Side-chain replacements in a minibinder against TetD

The target is the transposon Tn10 TetD protein from Burkholderiaceae.

Target sequence: MPLWRLRLATAHIEENLGRSVRLEDVARATGLTRMHFAAQFRAATGVRPHAYLLHRRIERAKTLLMRLDATVVEIALEVGFQSQAHFSTVFKRLAGDSPSTWRRRALDQLHG

Starting binder sequence: SLEEAYEKAAGMTDEEREEFLREGIKKALEMEDEEELKEAAARLLIANNILRRYRRDGALAFARILMRIFTPEEIREMLRDFAKELQ

Predicted starting complex, target first:
């Protein structure tokens, strides 16, 4: 996969984290079928496109959690999860703590 | 605007789009100014996506990404790939 196609694919995913991302749309822009896109994306990035999307959603959620005026459920919906329960499960798997615990620890580290 | 560029390319026949791409790629690859190159490349990307039957909102979204973040080197690689696909 040429680097410019990968740049389009990752930028599209990043701009649509809070919405539905259709791999067919991303693959079509790269000139590949959905299956060939997924394989080449993994070869280039080390992860499948869906896993990349989840990782990026969790990283964005970490940023939003640092803002004290947002609830966990609001953040889950904003980053594209359909439920807080699913968000919390994925967040704990990828970040090591529940969203609430992670927020508390991150804020304690910044403010002493 | 990119919306105007889309409507213009959408109004072409596929033969006209292919000719637009062939001539536009040659001119764009000779451009030295980065902004001029980006604008030309965005229009060429739109025409190429229309030839590939991509939807309007997707074609515009990818053109906006190109304008915002592509380097001249990435643009030239893309344009050379388009030229190969037209052969």

All structures and effects on binding described here are computed, and would take experiments to confirm.

1. Replacing binder Arg55 with Lys is predicted to impair binding severely relative to the starting design, our first baseline. This loop arginine only grazes target Asp25, yet the lysine variant cannot be placed reliably on the target. Since the charge is conserved, arginine's reach or its broad guanidinium group may matter, though so slight a contact hardly explains the loss.

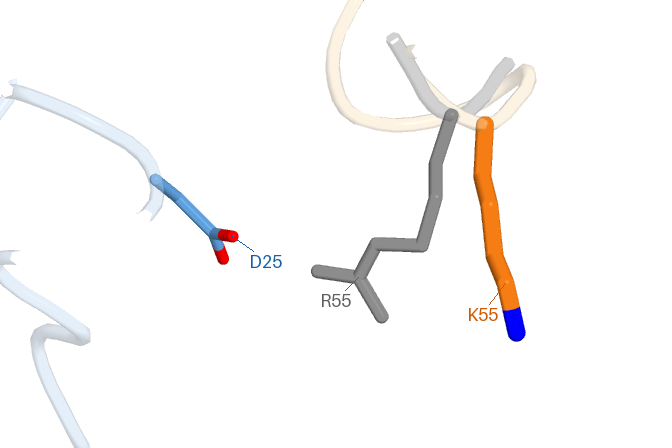
Binder Arg55 to Lys beside target Asp25, with the old side chain gray, the new one orange and the target blue. Here and below, any dashes link polar atoms that lie close in one sampled model; the text goes by what most predictions agree on, which may be fewer bonds.

2. Phe62 to His with Ile65 to Val ranks worse. From binder helix 4, Phe62 lies against target Leu8, His12 and Ala29, while Ile65 covers target Leu8, Ala11, His12 and Glu15. The variant has no dependable binding arrangement. A more polar ring and a shorter aliphatic chain probably cover this patch less well, but their effects cannot be separated.

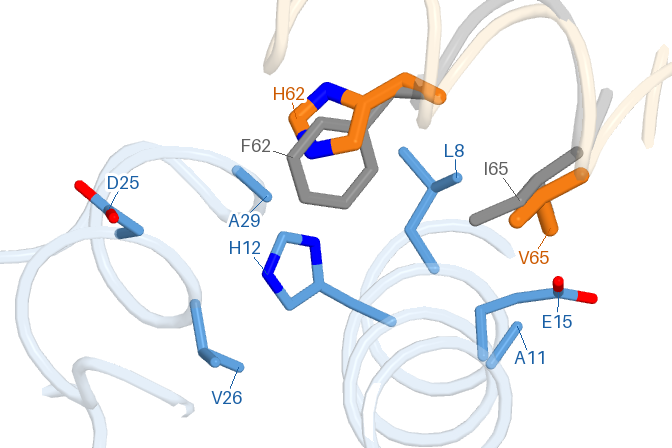
Binder Phe62 to His and Ile65 to Val, with target residues including Leu8, Ala11, His12 and Ala29.

3. With Ile65 to Gln alone, the design is predicted to bind far worse. A branched hydrocarbon gives way to a flexible, neutral amide, and the position of the binder becomes uncertain. Glutamine presumably gives up nonpolar contact with target Leu8 and Ala11 without gaining a strong polar interaction in return.

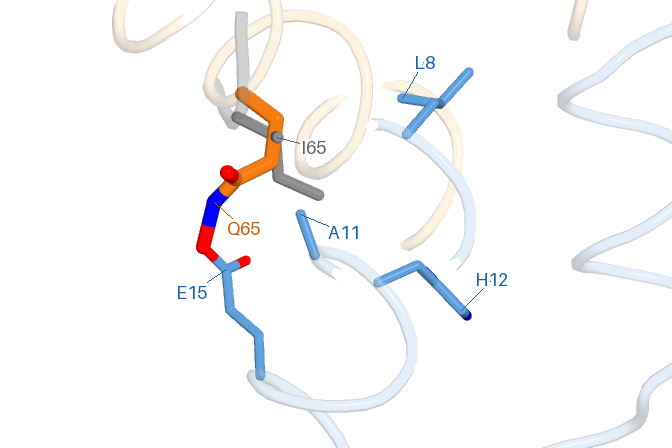
Binder Ile65 to Gln, facing target Leu8, Ala11, His12 and Glu15.

4. Glu18 to Leu, in binder helix 2, ranks worse. The glutamate has no persistent contact with the target, and the leucine variant yields no trustworthy complex. The interface contacts do not explain this result.

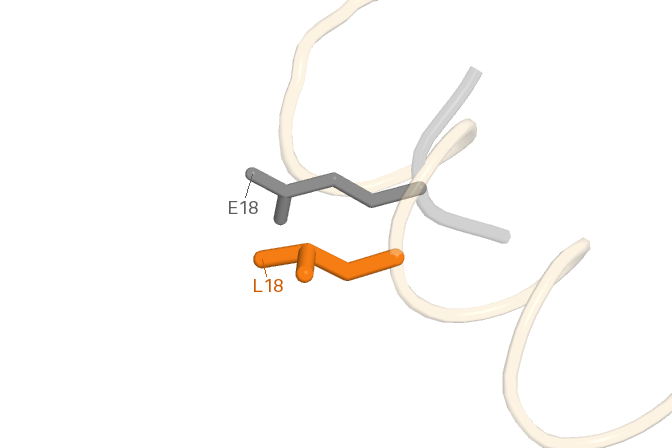
Binder Glu18 to Leu, with no target residue near enough to show.

5. Arg52 to Leu together with Arg68 to Asn is predicted to impair binding greatly. In the baseline, Arg52 on binder helix 3 hydrogen-bonds to the backbone of target Gly31, and Arg68 on helix 4 forms a salt bridge with target Glu15. Leucine's side chain cannot donate that bond and asparagine has no charge, so either loss could underlie the poorly defined complex that results.

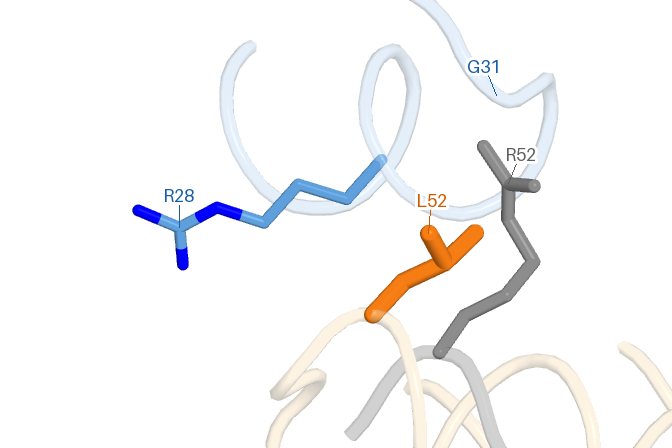
Binder Arg52 to Leu near target Arg28 and Gly31.

6. The variant combining Arg52 to Asp and Glu74 to Gly ranks far worse. No reliable placement emerges. Aspartate cannot stand in as a donor to target Gly31, and glycine removes the helix 5 side chain that rests against target Arg7 and pairs with its charge. Glycine may also loosen the helix, and the blame cannot be assigned to one replacement.

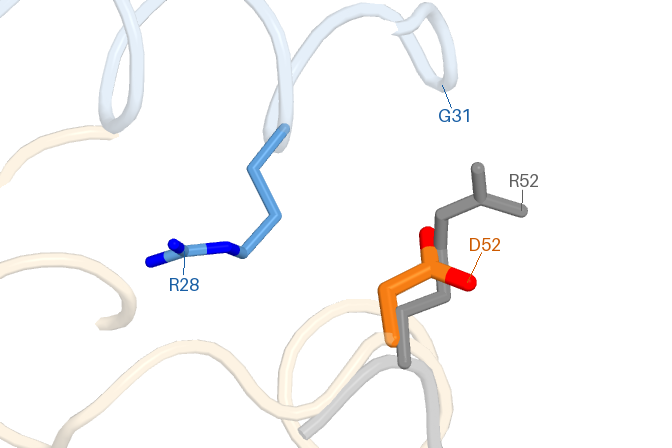
Binder Arg52 to Asp, overlaid on the baseline complex near target Arg28 and Gly31.

7. Glu74 to Arg with Asp81 to Lys is predicted to bind far worse. These helix 5 acids normally engage target Arg7 and Trp4 respectively, the latter through a hydrogen bond. Reversing both charges leaves no convincing complex, plausibly because it directs positive groups toward a stretch of the target that already carries Arg5 and Arg7.

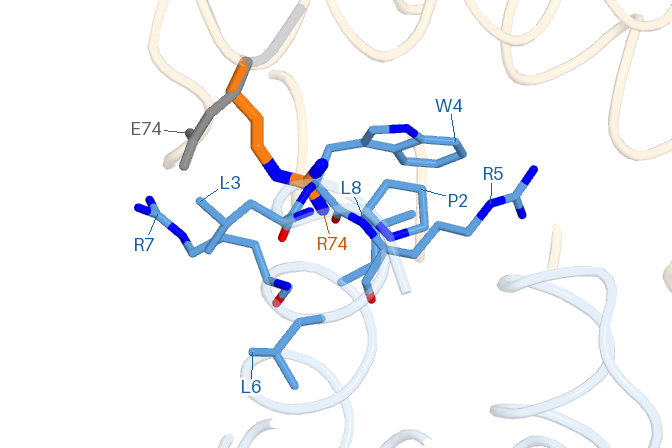
Binder Glu74 to Arg, superposed on the baseline complex beside target Leu3, Trp4, Arg7 and their neighbors.

8. Changing Met78 to Val ranks worse. The methionine extends from binder helix 5 to lie against target Trp4, whereas the valine variant has no well-defined fit. A short, beta-branched side chain probably reaches the indole less easily, and it is also less suited to a helix.

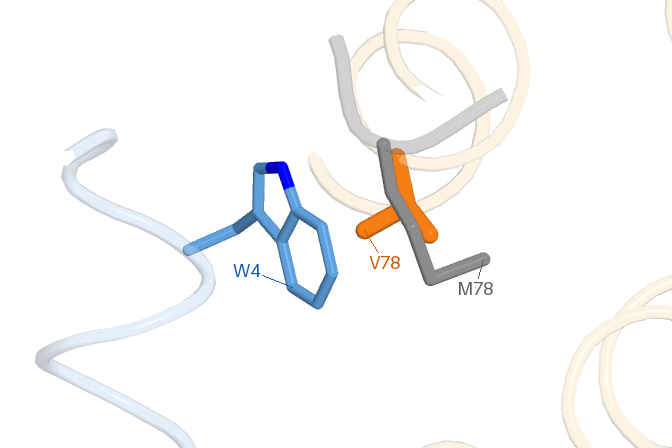
Binder Met78 to Val next to target Trp4.

9. Phe70 to Gly plus Asp81 to Ala is predicted to impair binding sharply. Phe70, in the binder loop between helices 4 and 5, nestles against target Trp4, Arg7 and Leu8, and Asp81 hydrogen-bonds to that same tryptophan. Stripping both nonpolar and polar partners from target Trp4 is a likely reason that the variant cannot be positioned with confidence.

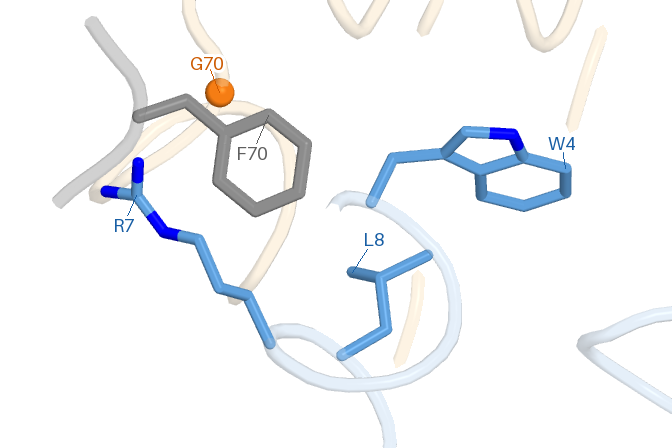
Binder Phe70 to Gly among target Trp4, Arg7 and Leu8.

10. Ile69 to Val is predicted to improve binding, and this variant becomes the baseline. The valine, on helix 4, still touches target Arg7, although the backbone hydrogen bond to that residue disappears. Elsewhere, binder Phe62 now reaches target Val26, and binder Glu74 meets target Leu3 and Trp4. Trimming the side chain may let the neighboring surfaces settle closer together.

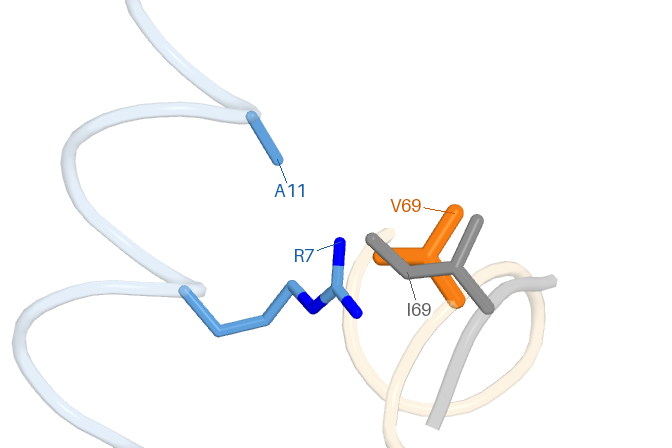
Binder Ile69 to Val beside target Arg7 and Ala11.

11. Val69 to Leu combined with Met78 to Arg ranks far worse, and the modelled complex is unreliable. Leucine adds bulk where valine sat against target Arg7, while arginine puts a charge where methionine covered target Trp4, close in sequence to the target's own arginines. Crowding, repulsion or both could be responsible.

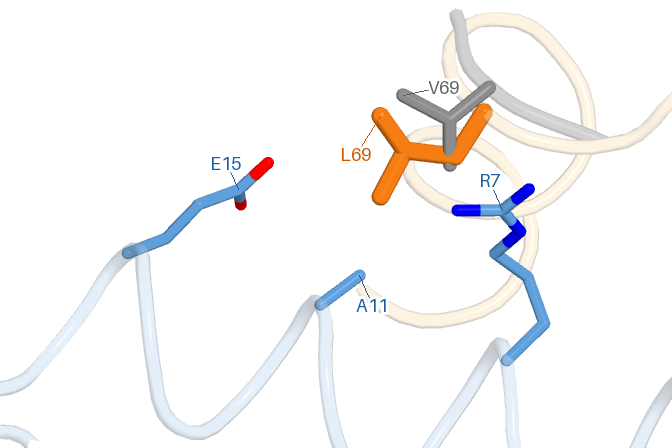
Binder Val69 to Leu, laid over the baseline complex with target Arg7, Ala11 and Glu15.

12. With Tyr54 to Gln and Ile65 to Lys, the design is predicted to bind worse. The loop tyrosine spans target Asp25, Arg28 and Ala29, whereas glutamine keeps only Asp25 and hydrogen-bonds to its backbone. Lys65 preserves contact with target Leu8, Ala11 and His12, presumably through its methylene chain, and adds a salt bridge to target Glu15. Binder Arg53 gains a backbone hydrogen bond to target Arg28, but binder Glu74 and Glu77 lose touch with target Leu3. The new polar interactions apparently fail to repay the lost packing.

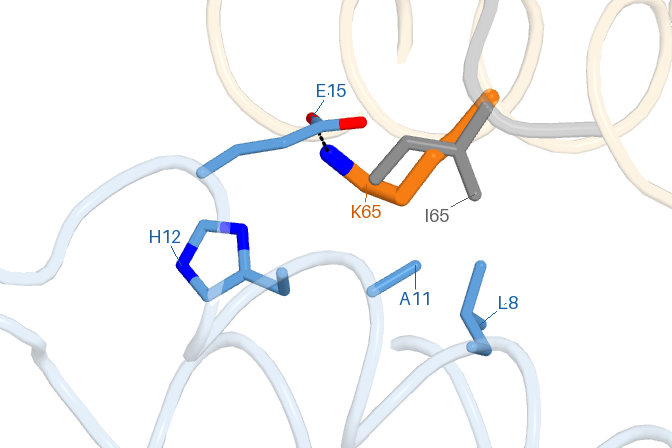
Binder Ile65 to Lys opposite target Leu8, Ala11, His12 and Glu15.

13. Phe70 to Leu with Glu74 to Leu ranks better, and both join Val69 in the baseline. Leu70 retains the ring's contacts with target Trp4, Arg7 and Leu8. Leu74 stays against target Leu3 and Trp4 but gives up Arg7, salt bridge included. Binder Arg53 gains a backbone hydrogen bond to target Arg28, binder Val69 takes over target Ala11 from Ile65, and binder Glu77 lets go of target Pro2 and Leu3. The salt bridge is thus dispensable here, perhaps because leucine suits these nonpolar neighbors, though neither replacement is tested alone.

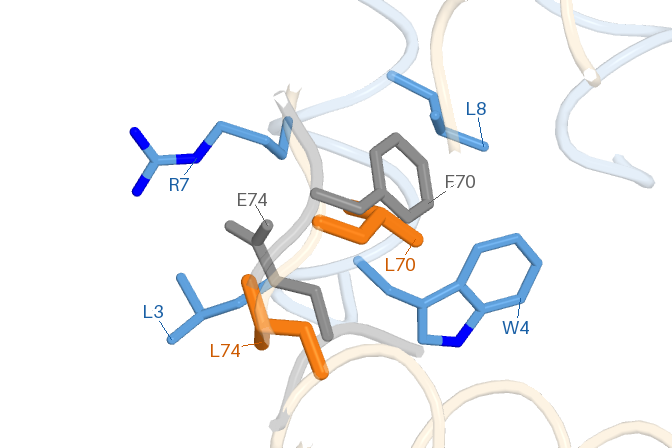
Binder Phe70 to Leu and Glu74 to Leu around target Leu3, Trp4, Arg7 and Leu8.

14. Arg68 to Lys with Glu77 to Asp leaves predicted binding essentially unchanged, so the baseline stands. Lysine maintains the salt bridge to target Glu15 with less packing, and the shorter aspartate only brushes target Trp4. The bond between binder Arg53 and target Arg28 is also lost. These finer contacts seem to matter little when both charges are preserved.

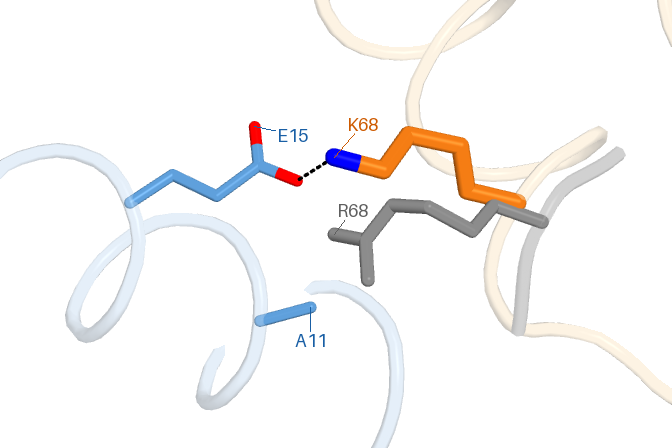
Binder Arg68 to Lys near target Ala11 and Glu15.

15. Tyr54 to Val together with Gly58 to Ile is predicted to bind far better, and both are carried forward. Valine stays against target Arg28 and Ala29 but surrenders the packing and backbone hydrogen bond at target Asp25. Ile58, on helix 4, now covers that aspartate, where glycine made no lasting contact. Binder Asn49 comes to rest on target Ala29 and hydrogen-bonds to its backbone, and binder Phe62 extends to target Thr30, while binder Leu74 loses target Trp4. Shifting bulk from loop to helix may give a closer fit, but the credit belongs to the pair.

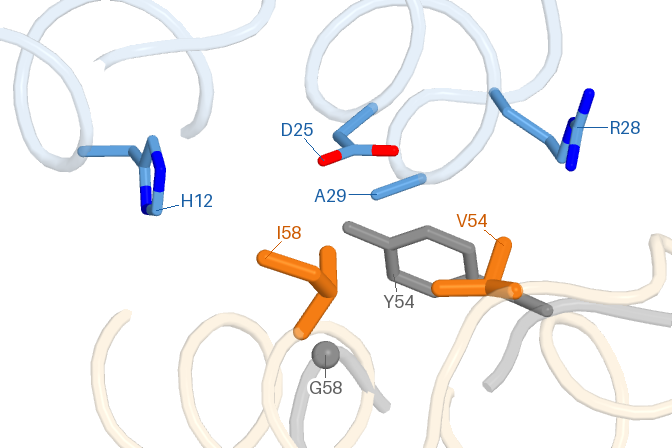
Binder Tyr54 to Val and Gly58 to Ile with target His12, Asp25, Arg28 and Ala29.

16. Glu77 to Phe plus Asp81 to Tyr ranks far worse. In the baseline, binder Glu77 leans on target Trp4 and Asp81 hydrogen-bonds to it, but with the aromatic pair no credible arrangement is found. The rings may crowd an already well-surrounded tryptophan, and they also remove negative charge facing a basic part of the target.

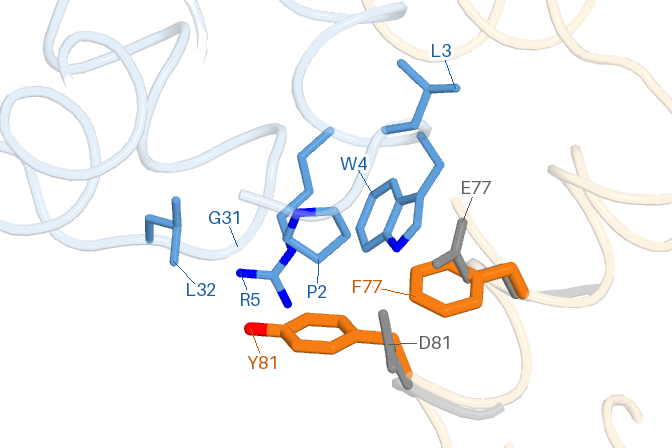
Binder Glu77 to Phe and Asp81 to Tyr, overlaid on the baseline complex near target Pro2, Leu3, Trp4 and Arg5.

The best design overall is variant 15, which ranks far better than the start and has a confidently predicted interface. It carries Ile69 to Val, Phe70 to Leu, Glu74 to Leu, Tyr54 to Val and Gly58 to Ile.

Final binder sequence: SLEEAYEKAAGMTDEEREEFLREGIKKALEMEDEEELKEAAARLLIANNILRRVRRDIALAFARILMRVLTPELIREMLRDFAKELQ

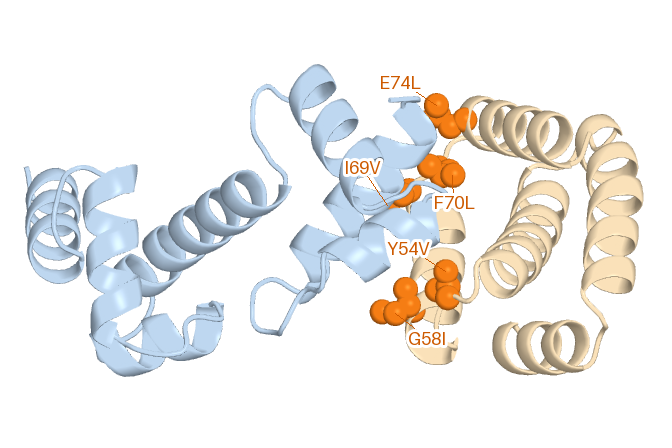
The whole final complex, with the target pale blue, the binder pale orange and side chains that differ from the start as orange spheres.

For this target, the predictions favor a nonpolar center of carefully sized side chains. Binder Phe62 and Ile65 cover the surface around target Leu8 and His12, and a compact Val69 meets target Arg7 and Ala11. On one side, binder Leu70, Met78 and Phe82 surround target Trp4, with Leu74 against target Leu3. On the other, the aliphatic pair Val54 and Ile58 fits target Asp25, Arg28 and Ala29.

Around that center, the favored design keeps specific polar partners. Binder Arg55 pairs with target Asp25 in the final model, despite the nearby target Arg22, and a positive residue at binder position 68 pairs with target Glu15. Binder Asp81 and Glu85 engage target Trp4 and Arg5, while binder Asn49 and Arg52 meet target Ala29 and Gly31.

The predictions argue against lysine at binder position 55, glutamine at 65, valine at 78 and leucine at 18. Less certainly, because these replacements come in pairs, they also disfavor removing Arg52, placing glycine at 70 or 74, and adding positive charges or further aromatic rings to the face of helix 5 that meets target Trp4.